Nanobody against an FeS cluster biogenesis protein: a workshop in reading an interface

The target is an FeS cluster biogenesis domain-containing protein from bacteria, and the sequence shown may be just one domain of it. Proteins of this family help cells build or deliver iron-sulfur clusters. The binder is a nanobody of 125 residues, and both chains are numbered sequentially from the first residue shown.

Target sequence: MQVDNLIQVSAAARQELLRLGGAELRSAGFLRLVVVPGGCTGLTYEMGIDSVQTPFDRLLYKDEELHVVTDGSSFRYLKGLSIDYSADLVKAGFRFLNPNAAASCGCGSSFSAQEEAAG

Starting nanobody: QVQLQESGGGLVQPGGSLRLSCAASGLTFSNYEMGWFRQAPGKEREFVAMIARRGGLTDYADSVKGRFTISRDNGKNTVYLQMDSLKPEDTAVYYCAAAGYTEIGGLLVHVYTSWGQGTQVTVSS

Computed backbone of the complex, before any changes:
Amino acid sequence: MQVDNLIQVSAAARQELLRLGGAELRSAGFLRLVVVPGGCTGLTYEMGIDSVQTPFDRLLYKDEELHVVTDGSSFRYLKGLSIDYSADLVKAGFRFLNPNAAASCGCGSSFSAQEEAAG
Amino acid sequence: QVQLQESGGGLVQPGGSLRLSCAASGLTFSNYEMGWFRQAPGKEREFVAMIARRGGLTDYADSVKGRFTISRDNGKNTVYLQMDSLKPEDTAVYYCAAAGYTEIGGLLVHVYTSWGQGTQVTVSS
Repeated sequence: MQVDNLIQVSAAARQELLRLGGAELRSAGFLRLVVVPGGCTGLTYEMGIDSVQTPFDRLLYKDEELHVVTDGSSFRYLKGLSIDYSADLVKAGFRFLNPNAAASCGCGSSFSAQEEAAG
Repeated sequence: QVQLQESGGGLVQPGGSLRLSCAASGLTFSNYEMGWFRQAPGKEREFVAMIARRGGLTDYADSVKGRFTISRDNGKNTVYLQMDSLKPEDTAVYYCAAAGYTEIGGLLVHVYTSWGQGTQVTVSS
């Protein structure tokens, strides 16, 4: 049971995030992952790379080189998330496997929360 | 950058209510995560409530869930904290906070954080 990390990041996803984030992410930076209203099914993921903390940051994942933060309004929608990456030539990209989602949009970047679809 | 000014603090009896306001001056109020923190004497500052940039998504500390409600009015550049069923344990200086963001190359980038000066809330008989 992982007490320290609230999400899972596959080795493939970790490698690709570190590749995209470069020296900034490896030195003092972090990946910011949040959920906001929007998208085809009511909620959407937003990502950023940043080195300046806010008072709303909450840690989701930490290892030697990769830190992932979110905020409190996103936190309950992201607990238990698995982030994977596929290098498949046809469907390369990040995949979000979210146990809090009742449905996901075919576009792949939005979802509805398990208790109630956003109106 | 945004400037924050809290108001609405004061003295209230246990079980009473107060509504705090935080007026923001500056551009693009809707691009800010907004929230409230509080600090009681001898304690570290603690999270109370926050509301997402676009509204709709909120979070609360367990100690205030069901009693406090955060909201925002982007037309008035103001965030509110409605505090009901107040307890002596809620006595603290309440601070408004804002985190501003922009997009660069399709990625979310934090630009700056602003804090208000605080407003005192005292719950005492």

Every structure and outcome below is a structure prediction model's opinion of the interface; nobody has measured any of it in a lab.

The site on the target has three kinds of surface. One is greasy: V34, V35, V36, P37 and L43 on strands, Y77 on a helix, and P55 and F56 in a loop. One is charged: R32, E46, D50, R58 and D71. The third is small and tight, around G72 and S73. The nanobody meets it with all three of its variable loops (CDR1, CDR2 and CDR3) and some framework. Each mutant changes the working design, which is the best one so far. Try to guess each answer before reading on.

Does a mutant with D to E at position 59, A to V at position 97 and Y to R at position 101 retain, exceed or fall short of the working design's predicted binding? In CDR2, D59 forms a salt bridge with target R58 and lies against target G72. In CDR3, A97 grazes target P55 and F56, while Y101 rests on target R32. The prediction is that it falls far short. The model no longer settles on one way of docking, so there are no new contacts to read. One possible reason is that R101 brings a positive charge up to target R32, which is also positive, but the three swaps came together and none can be blamed alone. The working design stays as it was.

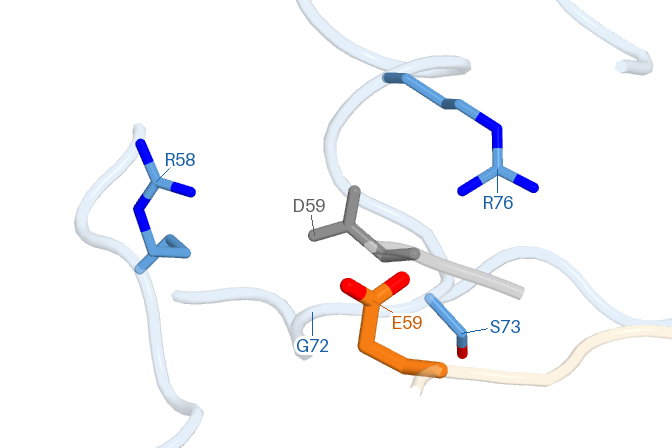
D to E at position 59, shown near target R58, G72, S73 and R76, with the old side chain gray, the new one orange and the target's residues blue. The close-ups each come from a single predicted structure, whose polar contacts are dashed; the discussion ignores those that don't recur across predictions.

We need a binder at least as good as the working design. Does M to N at position 50, with L to A at position 108 and T to Y at position 113, clear that bar? M50 in CDR2 nestles among target F56, D71, G72 and S73. In CDR3, L108 pairs backbone to backbone with target M47, and T113 leans on target P55. No, it is predicted to fall far short, again without a docking the model trusts. N50 is polar where M50 offered a greasy surface to target F56, which may be part of the trouble. The swaps are not carried forward.

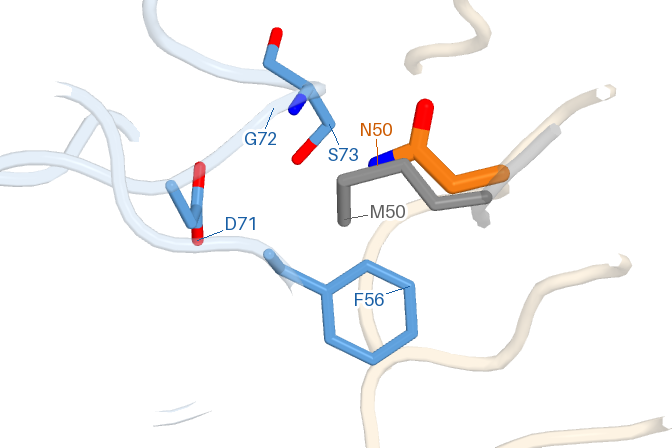
M to N at position 50, shown near target F56, D71, G72 and S73.

Do E to D at position 33, M to I at position 50 and A to T at position 52 make the binder less effective? E33 in CDR1 sits against target F56 and D71, although it and D71 are both negative. M50 fills the same spot as before, and A52 just reaches target S73. Yes, much less effective, by prediction, and the interface can't be read with confidence. I50 is still greasy, but it is shorter than M and branched, so shape may matter here as well as polarity. That is only an inference, since three swaps moved at once. The working design is unchanged.

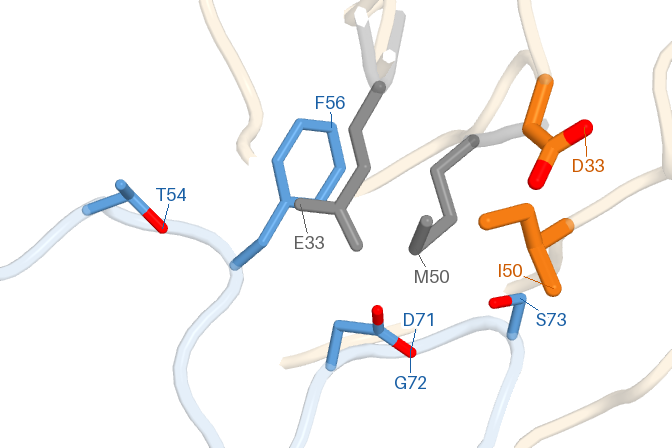
M to I at position 50 and E to D at position 33, shown near target T54, F56, D71, G72 and S73.

Does the mutant with D to Y at position 59 and L to V at position 108 hold level with the working design, beat it or lose to it? D59 has its salt bridge with target R58 and its contact with target G72, and L108 has its backbone pairing with target M47. It loses by a wide margin in the prediction, with no dependable pose. Y59 has no negative charge to offer target R58, a likely cost. The D to E swap kept that charge and also sat in a failing mutant, so charge may not be all this spot asks for. Neither swap is kept.

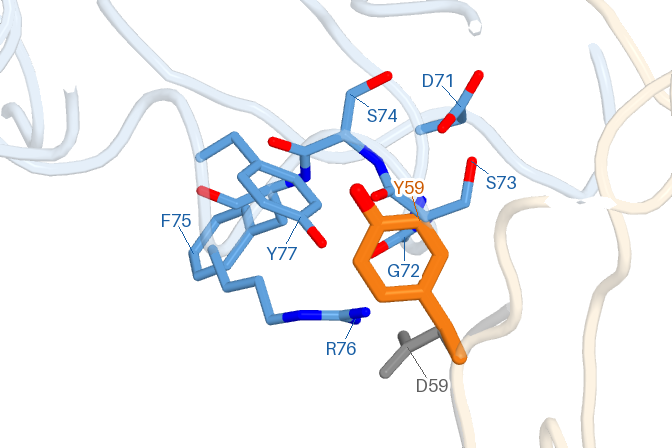
D to Y at position 59, laid onto the earlier design's pose, near target D71, G72, S73, S74, F75, R76 and Y77.

Now Y to F at position 101 and I to R at position 104. Is this mutant at least as good as the working design? Y101 rests on target R32, while I104, also in CDR3, has no steady contact with the target. Yes, and it is predicted to be better. F101 still rests on target R32, and R104 still touches nothing steadily. The contacts therefore don't explain the gain, though they do show that position 101 can lose its hydroxyl and keep its aromatic contact. Both swaps go into the working design.

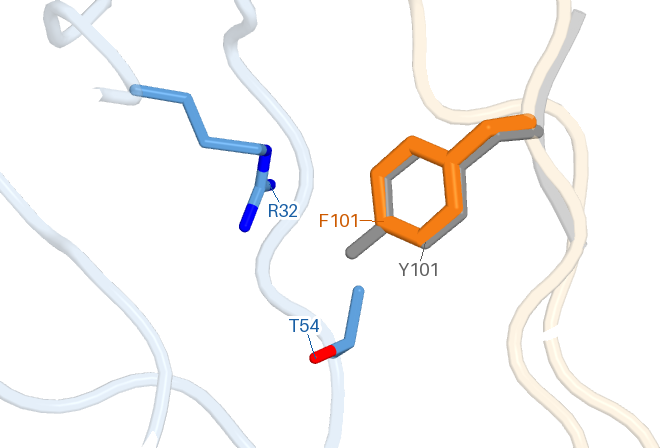
Y to F at position 101, shown near target R32 and T54.

Is the binder weakened by A to S at position 52, A to V at position 99 and Y to G at position 112? A52 just reaches target S73, A99 sits against target T54 and F56, and Y112 has no steady contact. No, it is predicted to be more effective. V99 now covers target P55 as well as T54 and F56, and S52 lightly touches P37 and S73. Elsewhere, framework F47 meets target F56, L108 reaches target R32, and H110 trades a backbone hydrogen bond to target D50 for one from its side chain. A larger greasy residue at 99 suits a greasy loop, but the three swaps share the credit. All three are carried forward.

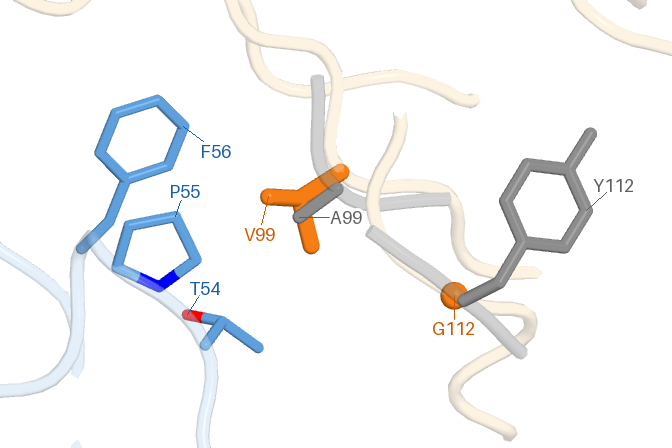
A to V at position 99 and Y to G at position 112, shown near target T54, P55 and F56.

Does a mutant with D to F at position 59 and L to Y at position 108 match, surpass or trail the working design? D59 still bridges to target R58 and touches G72. L108 now lies on target R32 and M47 and keeps its backbone pairing with M47. It trails badly, by prediction, and no reliable interface comes out. F59, like Y59 before it, gives up the negative charge that faces target R58, which probably hurts. The effect of Y108 can't be separated from it. The working design stands.

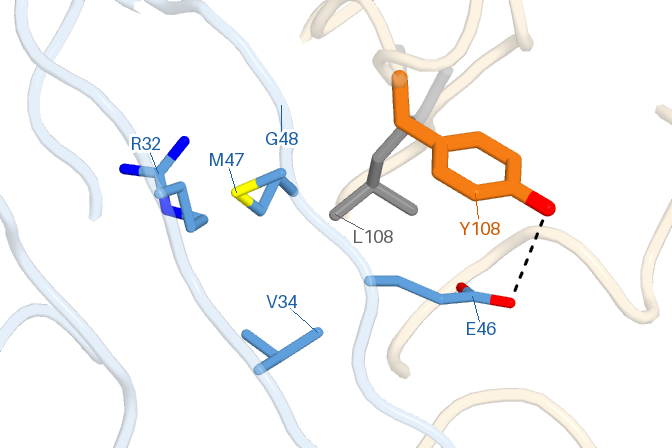
L to Y at position 108, shown near target R32, V34, E46, M47 and G48.

Does the mutant with G to T at position 35 and G to A at position 55 meet the standard of the working design? G35 in CDR1 lightly touches target F56, and G55 in CDR2 lightly touches target P37. No, the prediction puts it far below, and the model can't place the binder with any certainty. Glycine has no side chain, so both swaps add bulk where the binder comes close to the target. Crowding is a reasonable guess, though not a proven one. Both glycines stay.

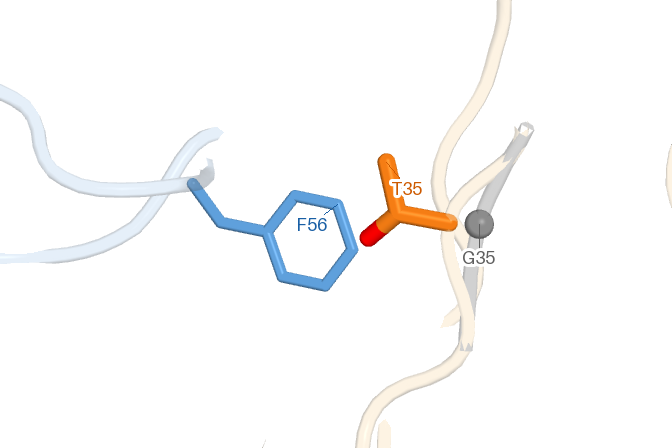
G to T at position 35, laid onto the earlier design's pose, near target F56.

Do T to R at position 58 and L to F at position 108 leave the binder less effective? T58 in CDR2 uses its backbone to hydrogen-bond target R76, and L108 has its contacts with target R32 and M47. Yes, far less effective, by prediction. This time there is a pose to examine. R58 of the binder only skims target S73 and R76, without the hydrogen bond, and F108 has left R32 and M47 for target E46. A positive side chain beside target R76 is a poor match in charge, and F108 is bulkier than L108. Either could contribute, and neither swap is kept.

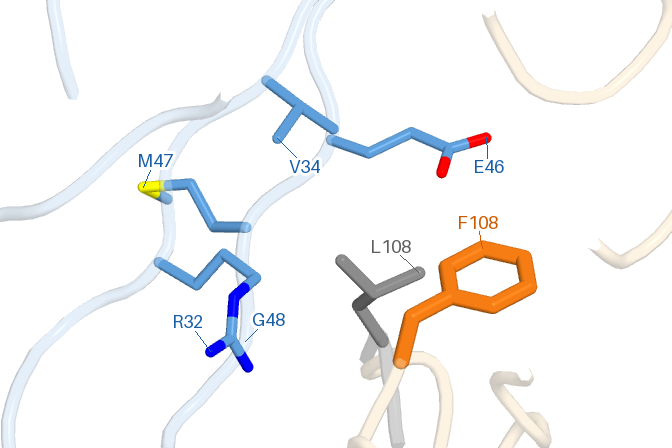
L to F at position 108, shown near target R32, V34, E46, M47 and G48.

How does the mutant with E to S at position 33, L to D at position 57 and H to K at position 110 compare with the working design? E33 lies by target F56 and D71. L57 in CDR2 sits among target V35, P37, L43 and Y77. H110 hydrogen-bonds target D50 and the backbone of V52, and also touches T54. It is predicted to fall far short, with no interface clear enough to interpret. D57 puts a negative charge into a greasy patch, which is probably costly, although the other two swaps may also matter. The working design is unchanged.

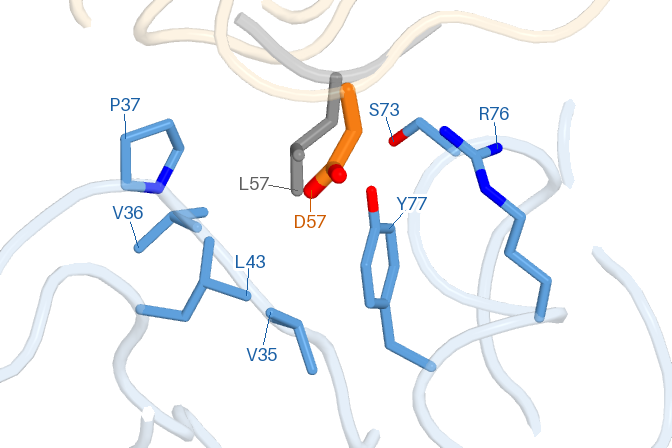
L to D at position 57, laid onto the earlier design's pose, near target V35, V36, P37, L43, S73, R76 and Y77.

Can E to Y at position 33 with R to W at position 53 do at least as well as the working design? E33 has the contacts just described, and R53 in CDR2 forms a salt bridge with target E46. No, it is predicted to be worse, though not drastically so. Y33 keeps its contacts with target F56 and D71 and gains a hydrogen bond to D71. W53 lies on target V34 and V36 instead of pairing with E46. The lost salt bridge may outweigh the gains, but the swaps weren't tested apart. Neither is adopted.

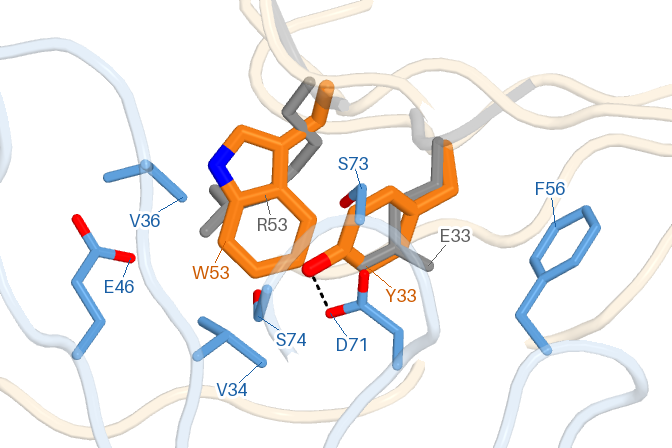
E to Y at position 33 and R to W at position 53, shown near target V34, V36, E46, F56, D71, S73 and S74.

Is binding harmed by M to K at position 34, L to V at position 57 and H to M at position 110? M34 in CDR1 lightly touches target F56, L57 fills its greasy patch, and H110 has its hydrogen bonds to target D50 and V52. Yes, harmed severely in the prediction, and the docking is too uncertain to describe. M110 can't offer the polar side-chain bonds that H110 makes, a plausible loss. V57 is greasy but smaller than L57, and K34 adds a charge near target F56, so the cause stays open. The working design is kept.

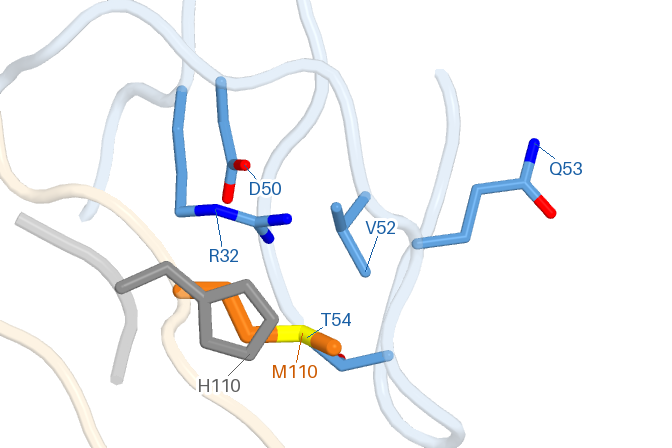
H to M at position 110, laid onto the earlier design's pose, near target R32, D50, V52, Q53 and T54.

Does a mutant with E to Y at position 33, L to G at position 107 and L to Y at position 108 equal, better or fall below the working design? E33 and L108 have their usual contacts, and L107 in CDR3 lightly touches target M47. It falls far below, by prediction. Y33 again gains its hydrogen bond to target D71. G107 has no steady contact, and Y108 only brushes target E46. L57 also loses target P37 and L43, and H110 loses its bond to D50. Less greasy contact from CDR3 is a likely factor, shared between 107 and 108. Nothing is carried forward.

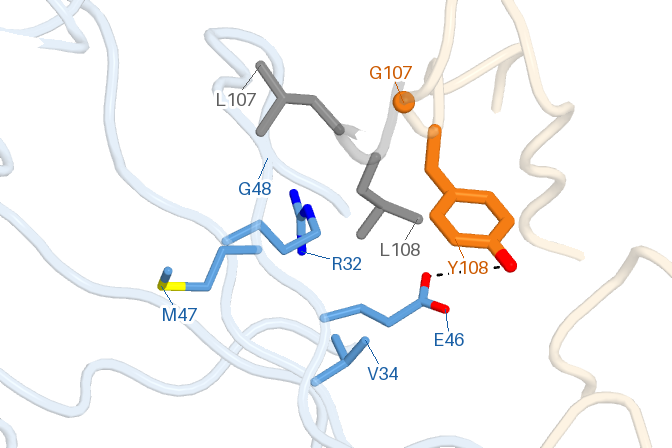
L to Y at position 108 and L to G at position 107, shown near target R32, V34, E46, M47 and G48.

Will R to L at position 53 with H to K at position 110 keep the binder up to standard? R53 bridges to target E46, and H110 bonds to target D50 and the backbone of V52. No, it is predicted to be far worse. L53 rests on target V36 with no salt bridge, and K110 keeps only its contact with target T54. L108 also shifts from target R32 towards E46. Lost polar and charged pairings fit the drop, but the two swaps can't be told apart. The working design remains.

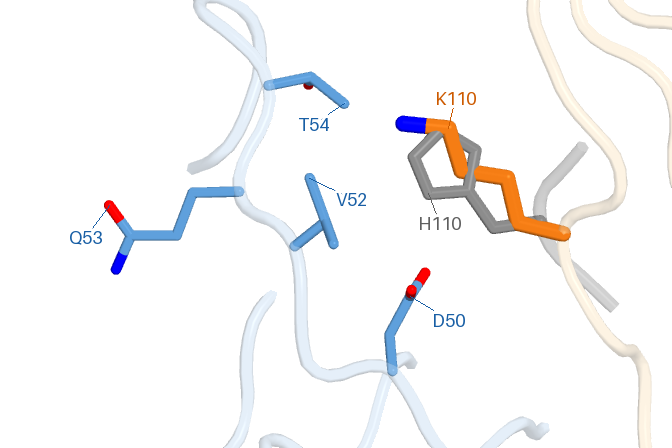
H to K at position 110, shown near target D50, V52, Q53 and T54.

Do E to S at position 33, V to R at position 99 and H to K at position 110 make the binder less effective? E33 sits by target F56 and D71, V99 covers target T54, P55 and F56, and H110 has its bonds to D50 and V52. Yes, much less effective, by prediction, and no trustworthy pose results. R99 places a charge against a mostly greasy loop, a likely handicap, with the other two swaps confounding the picture. None is kept.

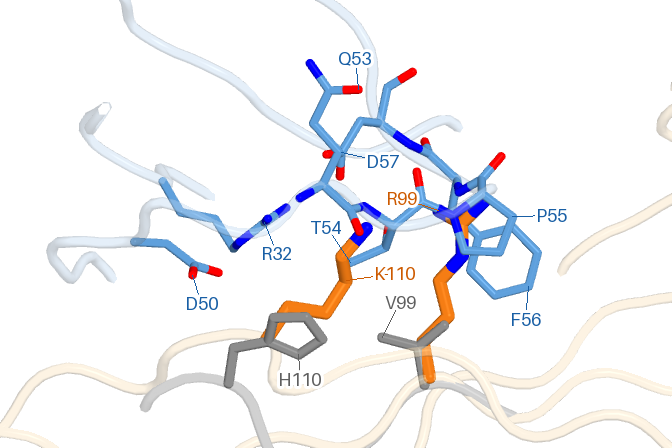
H to K at position 110 and V to R at position 99, laid onto the earlier design's pose, near target R32, D50, Q53, T54, P55, F56 and D57.

The best design overall is therefore the working design with five swaps from the start: A to S at 52, A to V at 99, Y to F at 101, I to R at 104 and Y to G at 112. It is predicted to bind far better than the starting nanobody, and its interface is modelled with moderate confidence.

Best design: QVQLQESGGGLVQPGGSLRLSCAASGLTFSNYEMGWFRQAPGKEREFVAMISRRGGLTDYADSVKGRFTISRDNGKNTVYLQMDSLKPEDTAVYYCAAVGFTERGGLLVHVGTSWGQGTQVTVSS

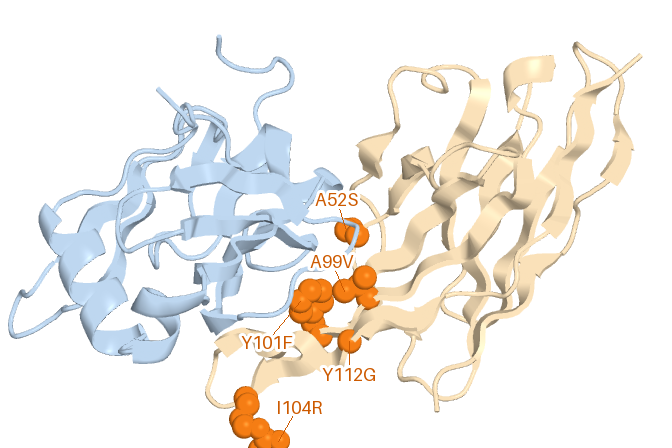
The whole final complex, with the target pale blue, the binder pale orange, and the side chains that differ from the start as orange spheres.

What does this target want from a binder? The predictions favor a greasy residue at 57, facing target V35, P37, L43 and Y77, and M at 50, beside target F56. They favor V at 99 against the loop of T54, P55 and F56, and an aromatic at 101 on target R32. For charge, they favor D at 59 opposite target R58, where E, Y and F all appeared in failing mutants, and R at 53 opposite target E46, where W and L did too. H at 110 suits target D50 and V52 better than K or M seem to, and L at 108 outlasted A, V, F and Y.

Things to avoid are a charge in the greasy patches, a positive residue near target R32 or R76, and extra bulk at G35 or G55. These lessons are tentative, because every mutant combined at least two swaps. Position 33 is unsettled: Y gained a bond to target D71, yet both mutants carrying it were predicted to be worse. R54, which pairs with target E46 and the backbone of P37, was never changed, so its importance is inferred from its contacts alone.